The target was the DUF2622 domain-containing protein from Burkholderia.

Target sequence: MARFVVRVELHSATWQDYENLHVRMNAIGLGRKIQGANGVWHDLPPAEYYGEGDVSRDDVLAGVKAVAEKVKTSFSVLVTESVTSAWYNLPLSK

Starting nanobody, numbered sequentially rather than by an antibody scheme: QVQLVESGGGSVQAGGSLRLSCAASGVTSSTLGMGWFRQAPGKQREFVAAILLSDGSTYYADSVKGRFTITRDNAKNTMYLQMDSLKPEDTAVYYCNAVSSDDRGGPRRYWGQGTQVTVSS

Backbone model:
Amino acid sequence: MARFVVRVELHSATWQDYENLHVRMNAIGLGRKIQGANGVWHDLPPAEYYGEGDVSRDDVLAGVKAVAEKVKTSFSVLVTESVTSAWYNLPLSK
Amino acid sequence: QVQLVESGGGSVQAGGSLRLSCAASGVTSSTLGMGWFRQAPGKQREFVAAILLSDGSTYYADSVKGRFTITRDNAKNTMYLQMDSLKPEDTAVYYCNAVSSDDRGGPRRYWGQGTQVTVSS
Repeated sequence: MARFVVRVELHSATWQDYENLHVRMNAIGLGRKIQGANGVWHDLPPAEYYGEGDVSRDDVLAGVKAVAEKVKTSFSVLVTESVTSAWYNLPLSK
Repeated sequence: QVQLVESGGGSVQAGGSLRLSCAASGVTSSTLGMGWFRQAPGKQREFVAAILLSDGSTYYADSVKGRFTITRDNAKNTMYLQMDSLKPEDTAVYYCNAVSSDDRGGPRRYWGQGTQVTVSS
């Protein structure tokens, strides 16, 4: 089971564009929350996403590109396959 | 929990067509999207197509655009993949999947067992 952290930057975008992006990303298994070792969920920073799956990094990138294209014509995407993650001061999810 | 059963796989000659079906049970209002992935021998599973349940938006891998069409019958909780102009490189096991949101959790992905598609040259 591979783990992925994804960052998307929509160029010349509104806050509504990012809300649209979040909904579409969530539907392909990339949410804006991450779970700590203690089972507690935290909100990721803006435009960061986390997901797990038996898929390749390149496939994750292809899916994210397809989703982002529906929101804006110009964007940047970074997909990282992670071993683990650590953080400081991420808000607790509600 | 969501359970997914694929059908419609088989053998076909290049240039032919097939239609895959994915019957879903346990689908709730928390189900966000459905889609298809495929895995050729010795390769990792790759994205093929997806449909967003809220507005019906569809997404395709570049390798299948214009040849494959994903649709959904809401009344039957069944998703379809129409595959036209098939090529030998489309040979793979095709898996349907669903993504659901759960309370206090992020999205969760569910997989079917797969159906074999074989395209002969």

All structures and binding outcomes described here were computed from models of the interface, not measured.

## Candidate 1: P107F

P107F, in the binder's CDR3, outperformed the starting design in silico by a wide margin. The proline had rested against target G29, L30 and G31. The phenylalanine kept L30 and G31 and reached N26 on the adjoining helix in place of G29, so its greater reach may have been the advantage.

Other contacts shifted too. Binder L52 gained target V23 and binder Y59 gained target A27, while binder L32 and V99 lost their packing on A27. Binder D55 lost its salt bridge to target R24, and binder D62 came near the like-charged target E69. This candidate became the reference, the design against which further replacements were judged.

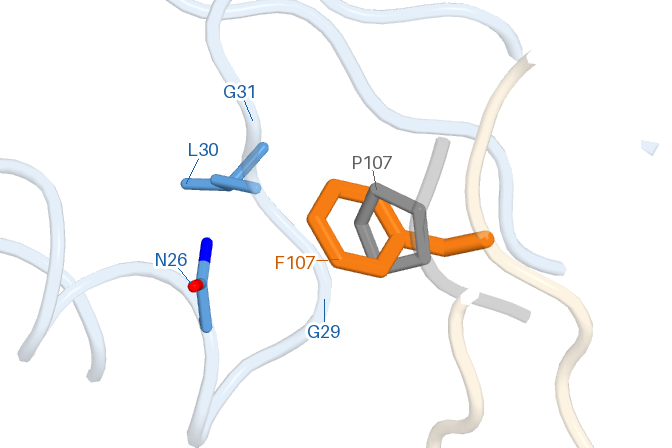
P107F beside target N26, G29, L30 and G31, with the old side chain in gray, the new one in orange and target residues in blue. Only one of the repeated predictions is pictured each time, with dashes for its possible hydrogen bonds; a bond that most other predictions lack is treated as absent in the text.

## Candidate 2: G33W + Y59L

With G33W in CDR1 and Y59L in CDR2, predicted binding was far weaker. Binder G33 had only grazed target A27, but Y59 had hydrogen-bonded to target R24 and lain against R24, A27, A66, V67 and K70. The candidate had no reliable modelled pose. Tryptophan may have been too bulky, and leucine lacks both the tyrosine's ring and its hydroxyl, but the two effects could not be separated. Neither replacement was kept.

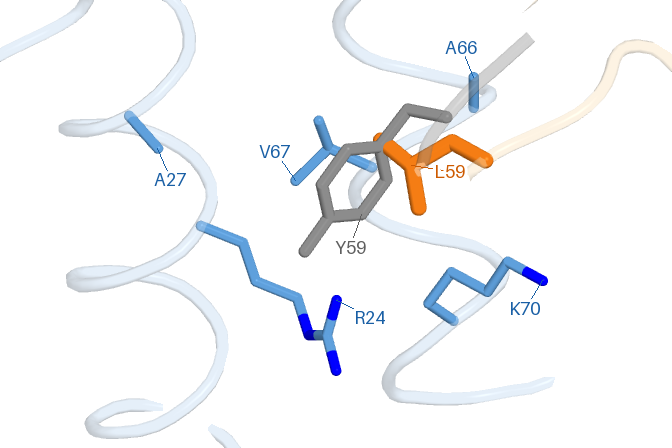
Y59L with target R24, A27, A66, V67 and K70.

## Candidate 3: A50D + T58I

The CDR2 pair A50D + T58I scored far below the reference in the prediction. Binder A50 had touched target A27, and T58 had formed a backbone hydrogen bond to target K70. No dependable binding geometry emerged. Burying a carboxylate against a nonpolar patch is generally costly, which makes aspartate a plausible cause, although isoleucine was not tested separately. The reference stood.

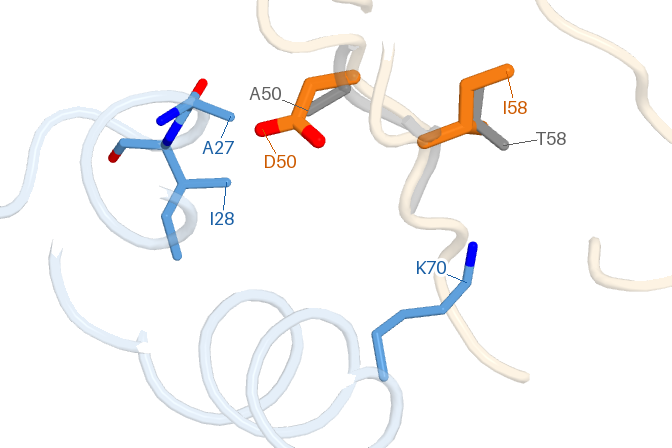
A50D + T58I laid onto the earlier design's pose, with target A27, I28 and K70.

## Candidate 4: L32S + G105Y

L32S in CDR1 and G105Y in CDR3 together came out far ahead in the prediction. Leucine had simply leaned on target N26, whereas serine kept that contact and added a hydrogen bond to the N26 backbone. Glycine had scarcely reached target K33 and W41, whereas tyrosine packed against both and extended to S93 and K94. An aromatic ring suits such a surface of tryptophan and long lysine side chains.

Binder L52 lost its contact with target R24. Either replacement could have supplied the gain, and both were carried into the new reference.

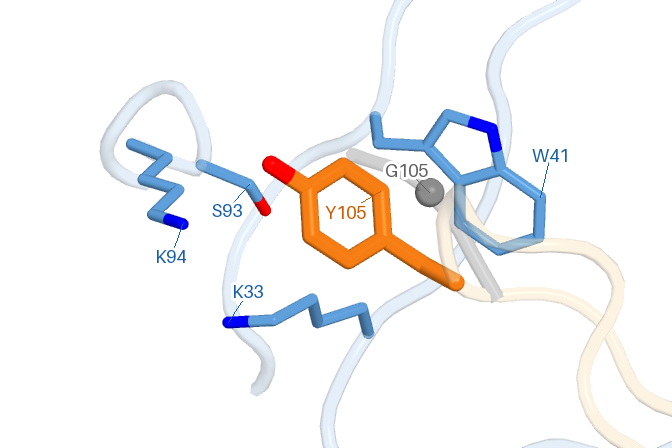
G105Y with target K33, W41, S93 and K94.

## Candidate 5: Y59H

On its own, Y59H was predicted to be very harmful. The binder's tyrosine had spanned two target helices, touching R24 and A27 on one and A66, V67 and K70 on the other, with a hydrogen bond to R24. With histidine, the complex could not be modelled with confidence. A smaller, more polar ring probably could not cover the same surface while still reaching R24. Tyrosine was retained.

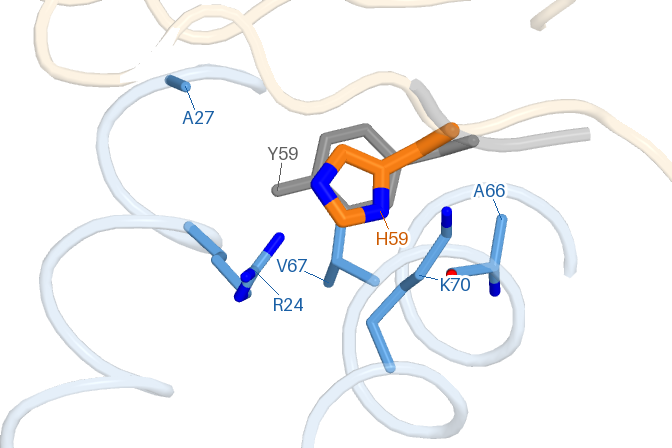
Y59H with target R24, A27, A66, V67 and K70.

## Candidate 6: A50F

A50F underperformed the reference badly in silico. The binder's alanine now only brushed target A27 and I28, and the phenylalanine variant gave no trustworthy pose. Slight contact need not mean spare room: the space may have admitted a methyl group but not a ring. That reading also fitted the earlier result with aspartate, and alanine stayed.

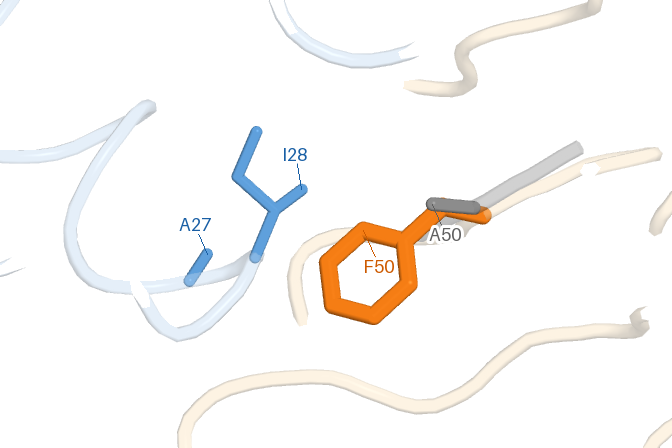
A50F with target A27 and I28.

## Candidate 7: V99S

Predicted binding was much weaker with V99S in CDR3. Valine and serine alike made only glancing contact with target N26, A27, I28 and G29, so the contacts did not explain the loss. The branched, nonpolar valine may have supported the loop's shape or excluded water at the interface. The reference kept it.

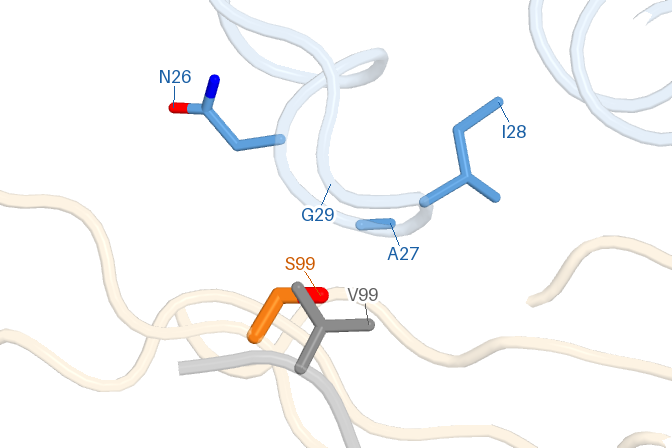
V99S with target N26, A27, I28 and G29.

## Candidate 8: Y105E + G106I

Y105E + G106I was predicted to be harmless, scoring about level with the reference. Of the tyrosine's partners, target K33, W41, S93 and K94, glutamate retained only K33. Next door, isoleucine packed on W41, which glycine had hardly reached. One CDR3 position may thus have compensated for the other by covering the tryptophan. With no clear gain, the pair was not adopted.

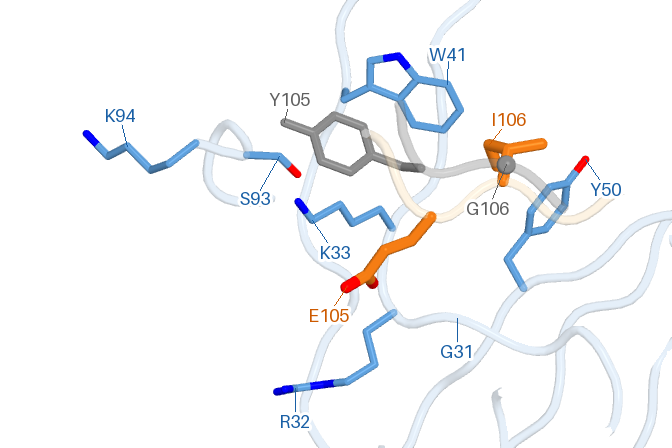
Y105E + G106I with target G31, R32, K33, W41, Y50, S93 and K94.

## Candidate 9: R109Y

R109Y, late in CDR3, fell far behind in the prediction. Arginine had hydrogen-bonded to the backbone of target I28 and lain against V55. Tyrosine also bonded to that backbone but packed on G29 instead of V55, so keeping the hydrogen bond was not enough. The lost V55 contact may have mattered, as may the loss of positive charge near the acidic target E52 and D54. Arginine remained.

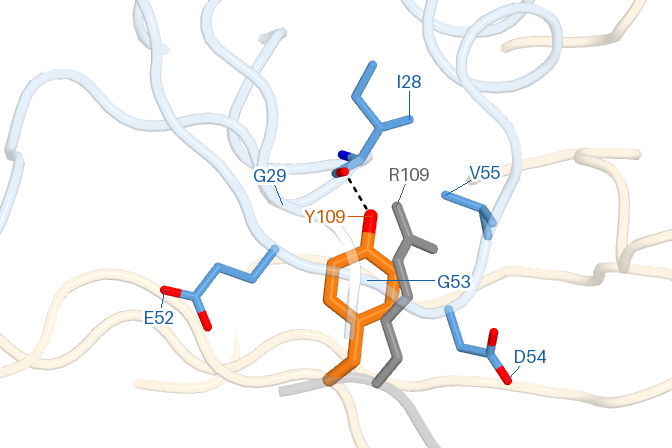
R109Y with target I28, G29, E52, G53, D54 and V55.

## Candidate 10: V99N + Y105I

The combination V99N + Y105I was predicted to be strongly harmful. Asparagine made more definite contacts than valine had, bonding to the backbone of target A27 and packing on G29. Isoleucine, however, held no lasting contact where tyrosine had covered target K33, W41, S93 and K94. Elsewhere, binder A50 gained target A27 and binder F47 lost target A62.

Uncovering W41 could explain the loss, but so could a polar residue at binder position 99, given the result with serine. Both replacements were dropped.

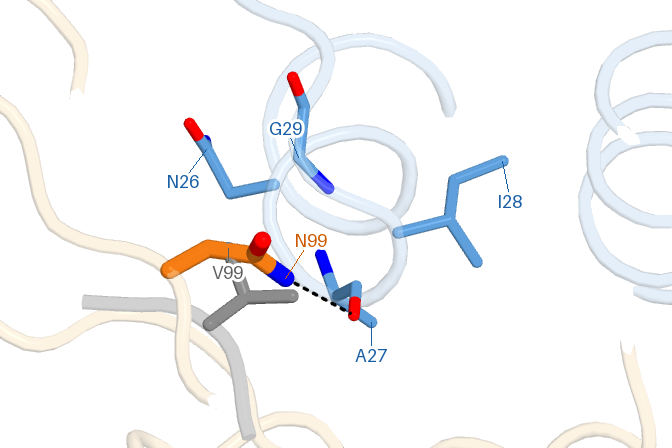
V99N with target N26, A27, I28 and G29.

## Candidate 11: Y59R

Y59R alone scored far below the reference in silico. No convincing pose replaced the one in which the binder's tyrosine had bonded to target R24 and bridged the helices. Arginine has length and hydrogen-bonding capacity, but it would have brought a positive charge between target R24 and K70 and probably suited the nonpolar A27, A66 and V67 poorly. The reference was unchanged.

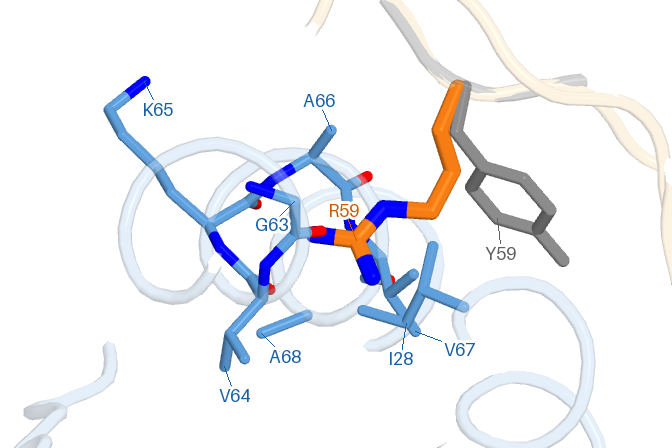
Y59R laid onto the earlier design's pose, with target I28, G63, V64, K65, A66, V67 and A68.

## Candidate 12: G106R + F107K

Predicted binding was stronger with G106R + F107K. Where glycine had just skimmed target W41, arginine packed on it, hydrogen-bonded to Q35 and formed a salt bridge with E52. Its long chain and charged tip matched an aromatic surface bordered by polar and acidic groups.

Phenylalanine had touched target N26, G29 and L30. Lysine gave up L30, kept G29 and hydrogen-bonded to N26, suggesting that reach mattered more than aromaticity at binder position 107. The individual contributions were unresolved, and the pair became part of the reference.

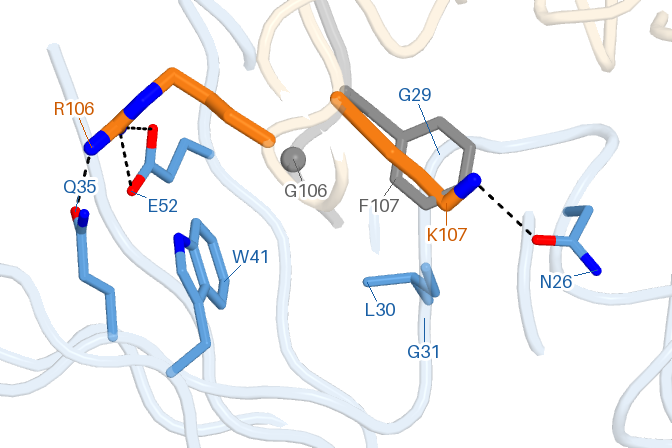
G106R + F107K with target N26, G29, L30, G31, Q35, W41 and E52.

## Candidate 13: Y59P + R104P

Y59P + R104P underperformed the new reference by a large margin in silico, and its pose was uncertain. In the reference, binder Y59 had still bridged the target helices and bonded to R24, and binder R104 had bonded to the backbone of target K94. Proline could reproduce neither side chain and may have distorted the binder's backbone. Losing Y59 might have been enough, so little could be concluded about R104. Neither proline was kept.

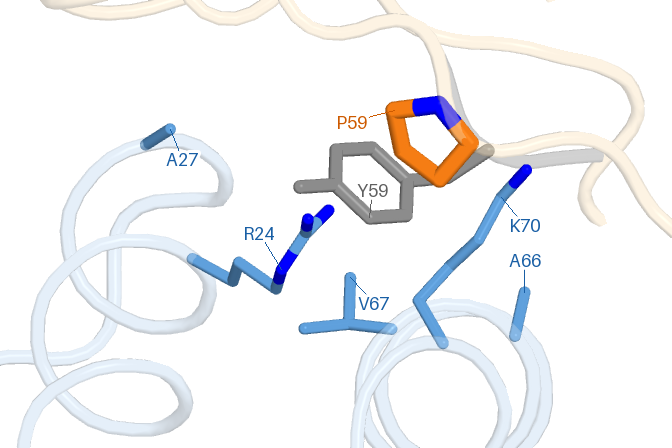
Y59P with target R24, A27, A66, V67 and K70.

## Candidate 14: Y59R + R106Y

Y59R + R106Y came out far behind in the prediction and yielded no credible pose. It removed the tyrosine that had bridged the target helices along with the arginine that had engaged target Q35, W41 and E52. Tyrosine at binder position 106 could not have formed the salt bridge, but Y59R alone had already caused a large predicted loss, leaving the effect of R106Y unknown. The reference stood.

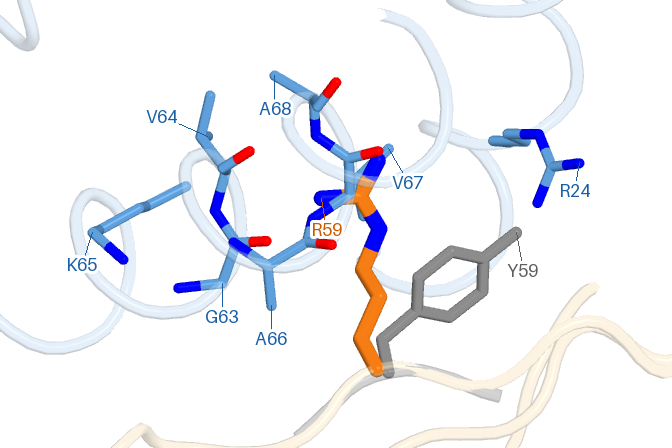
Y59R laid onto the earlier design's pose, with target R24, G63, V64, K65, A66, V67 and A68.

## Candidate 15: S57Q + R109F

S57Q + R109F made predicted binding much weaker. In CDR2, serine had been only marginally in touch with target R24, while glutamine packed on it and hydrogen-bonded to target K70. Binder L52 also regained R24. In CDR3, phenylalanine lost the arginine's bond to the target I28 backbone and its contact with V55, settling on G29. The resemblance to R109Y pointed to position 109 as the likelier cause, though S57Q was never tested alone. Both were set aside.

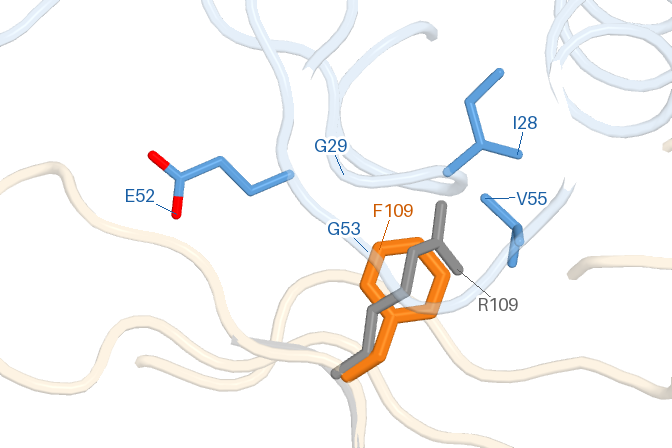
R109F with target I28, G29, E52, G53 and V55.

## Candidate 16: S32K

S32K was predicted to be very harmful. The binder's serine had sat against target N26 and bonded to its backbone, whereas the lysine variant could not be placed reliably on the target. Since the uncharged leucine had been accommodated here earlier, the lysine's charge or extra length may have been the obstacle. Serine was retained.

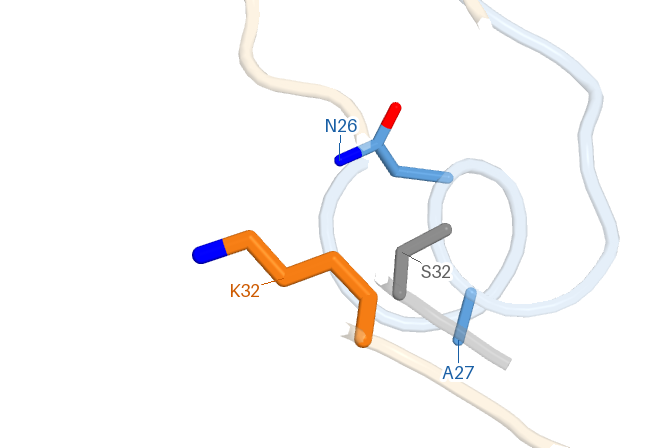
S32K with target N26 and A27.

## What the predictions favored

The best design was candidate 12, which carried L32S + G105Y + G106R + P107K relative to the start. It scored far above the starting nanobody in silico, and its interface was modelled with confidence.

Final sequence: QVQLVESGGGSVQAGGSLRLSCAASGVTSSTSGMGWFRQAPGKQREFVAAILLSDGSTYYADSVKGRFTITRDNAKNTMYLQMDSLKPEDTAVYYCNAVSSDDRYRKRRYWGQGTQVTVSS

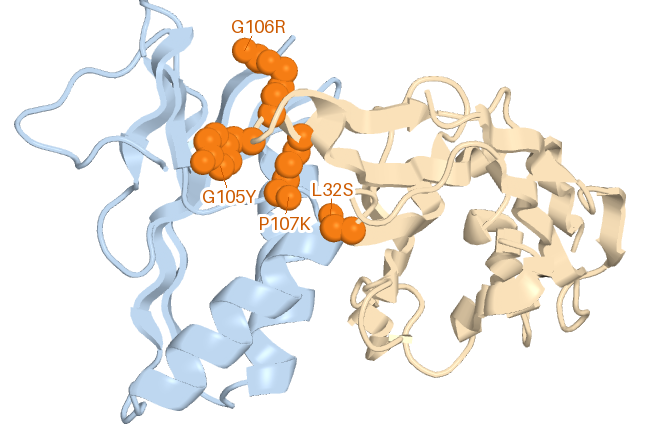
The whole final complex, with the target in pale blue, the binder in pale orange and the side chains that differ from the start as orange spheres.

On the target's helices, the predictions favored tyrosine at binder position 59, bridging A27, A66 and V67 and bonding to R24. They also favored a small residue at 50, valine at 99 and arginine at 109, which reached target V55 and the I28 backbone. Binder F37, F47, L52 and W111 supplied further packing but were never varied.

The gains came near target N26 and W41, mostly through paired replacements. Binder serine 32 and a long side chain at 107 suited N26. Around W41, the preferred combination was tyrosine 105 with arginine 106, whose charge met target E52.

The predictions argued against replacing binder Y59, adding bulk at 50, making 99 polar, putting lysine at 32 or an aromatic ring at 109, and leaving target W41 without a packing partner.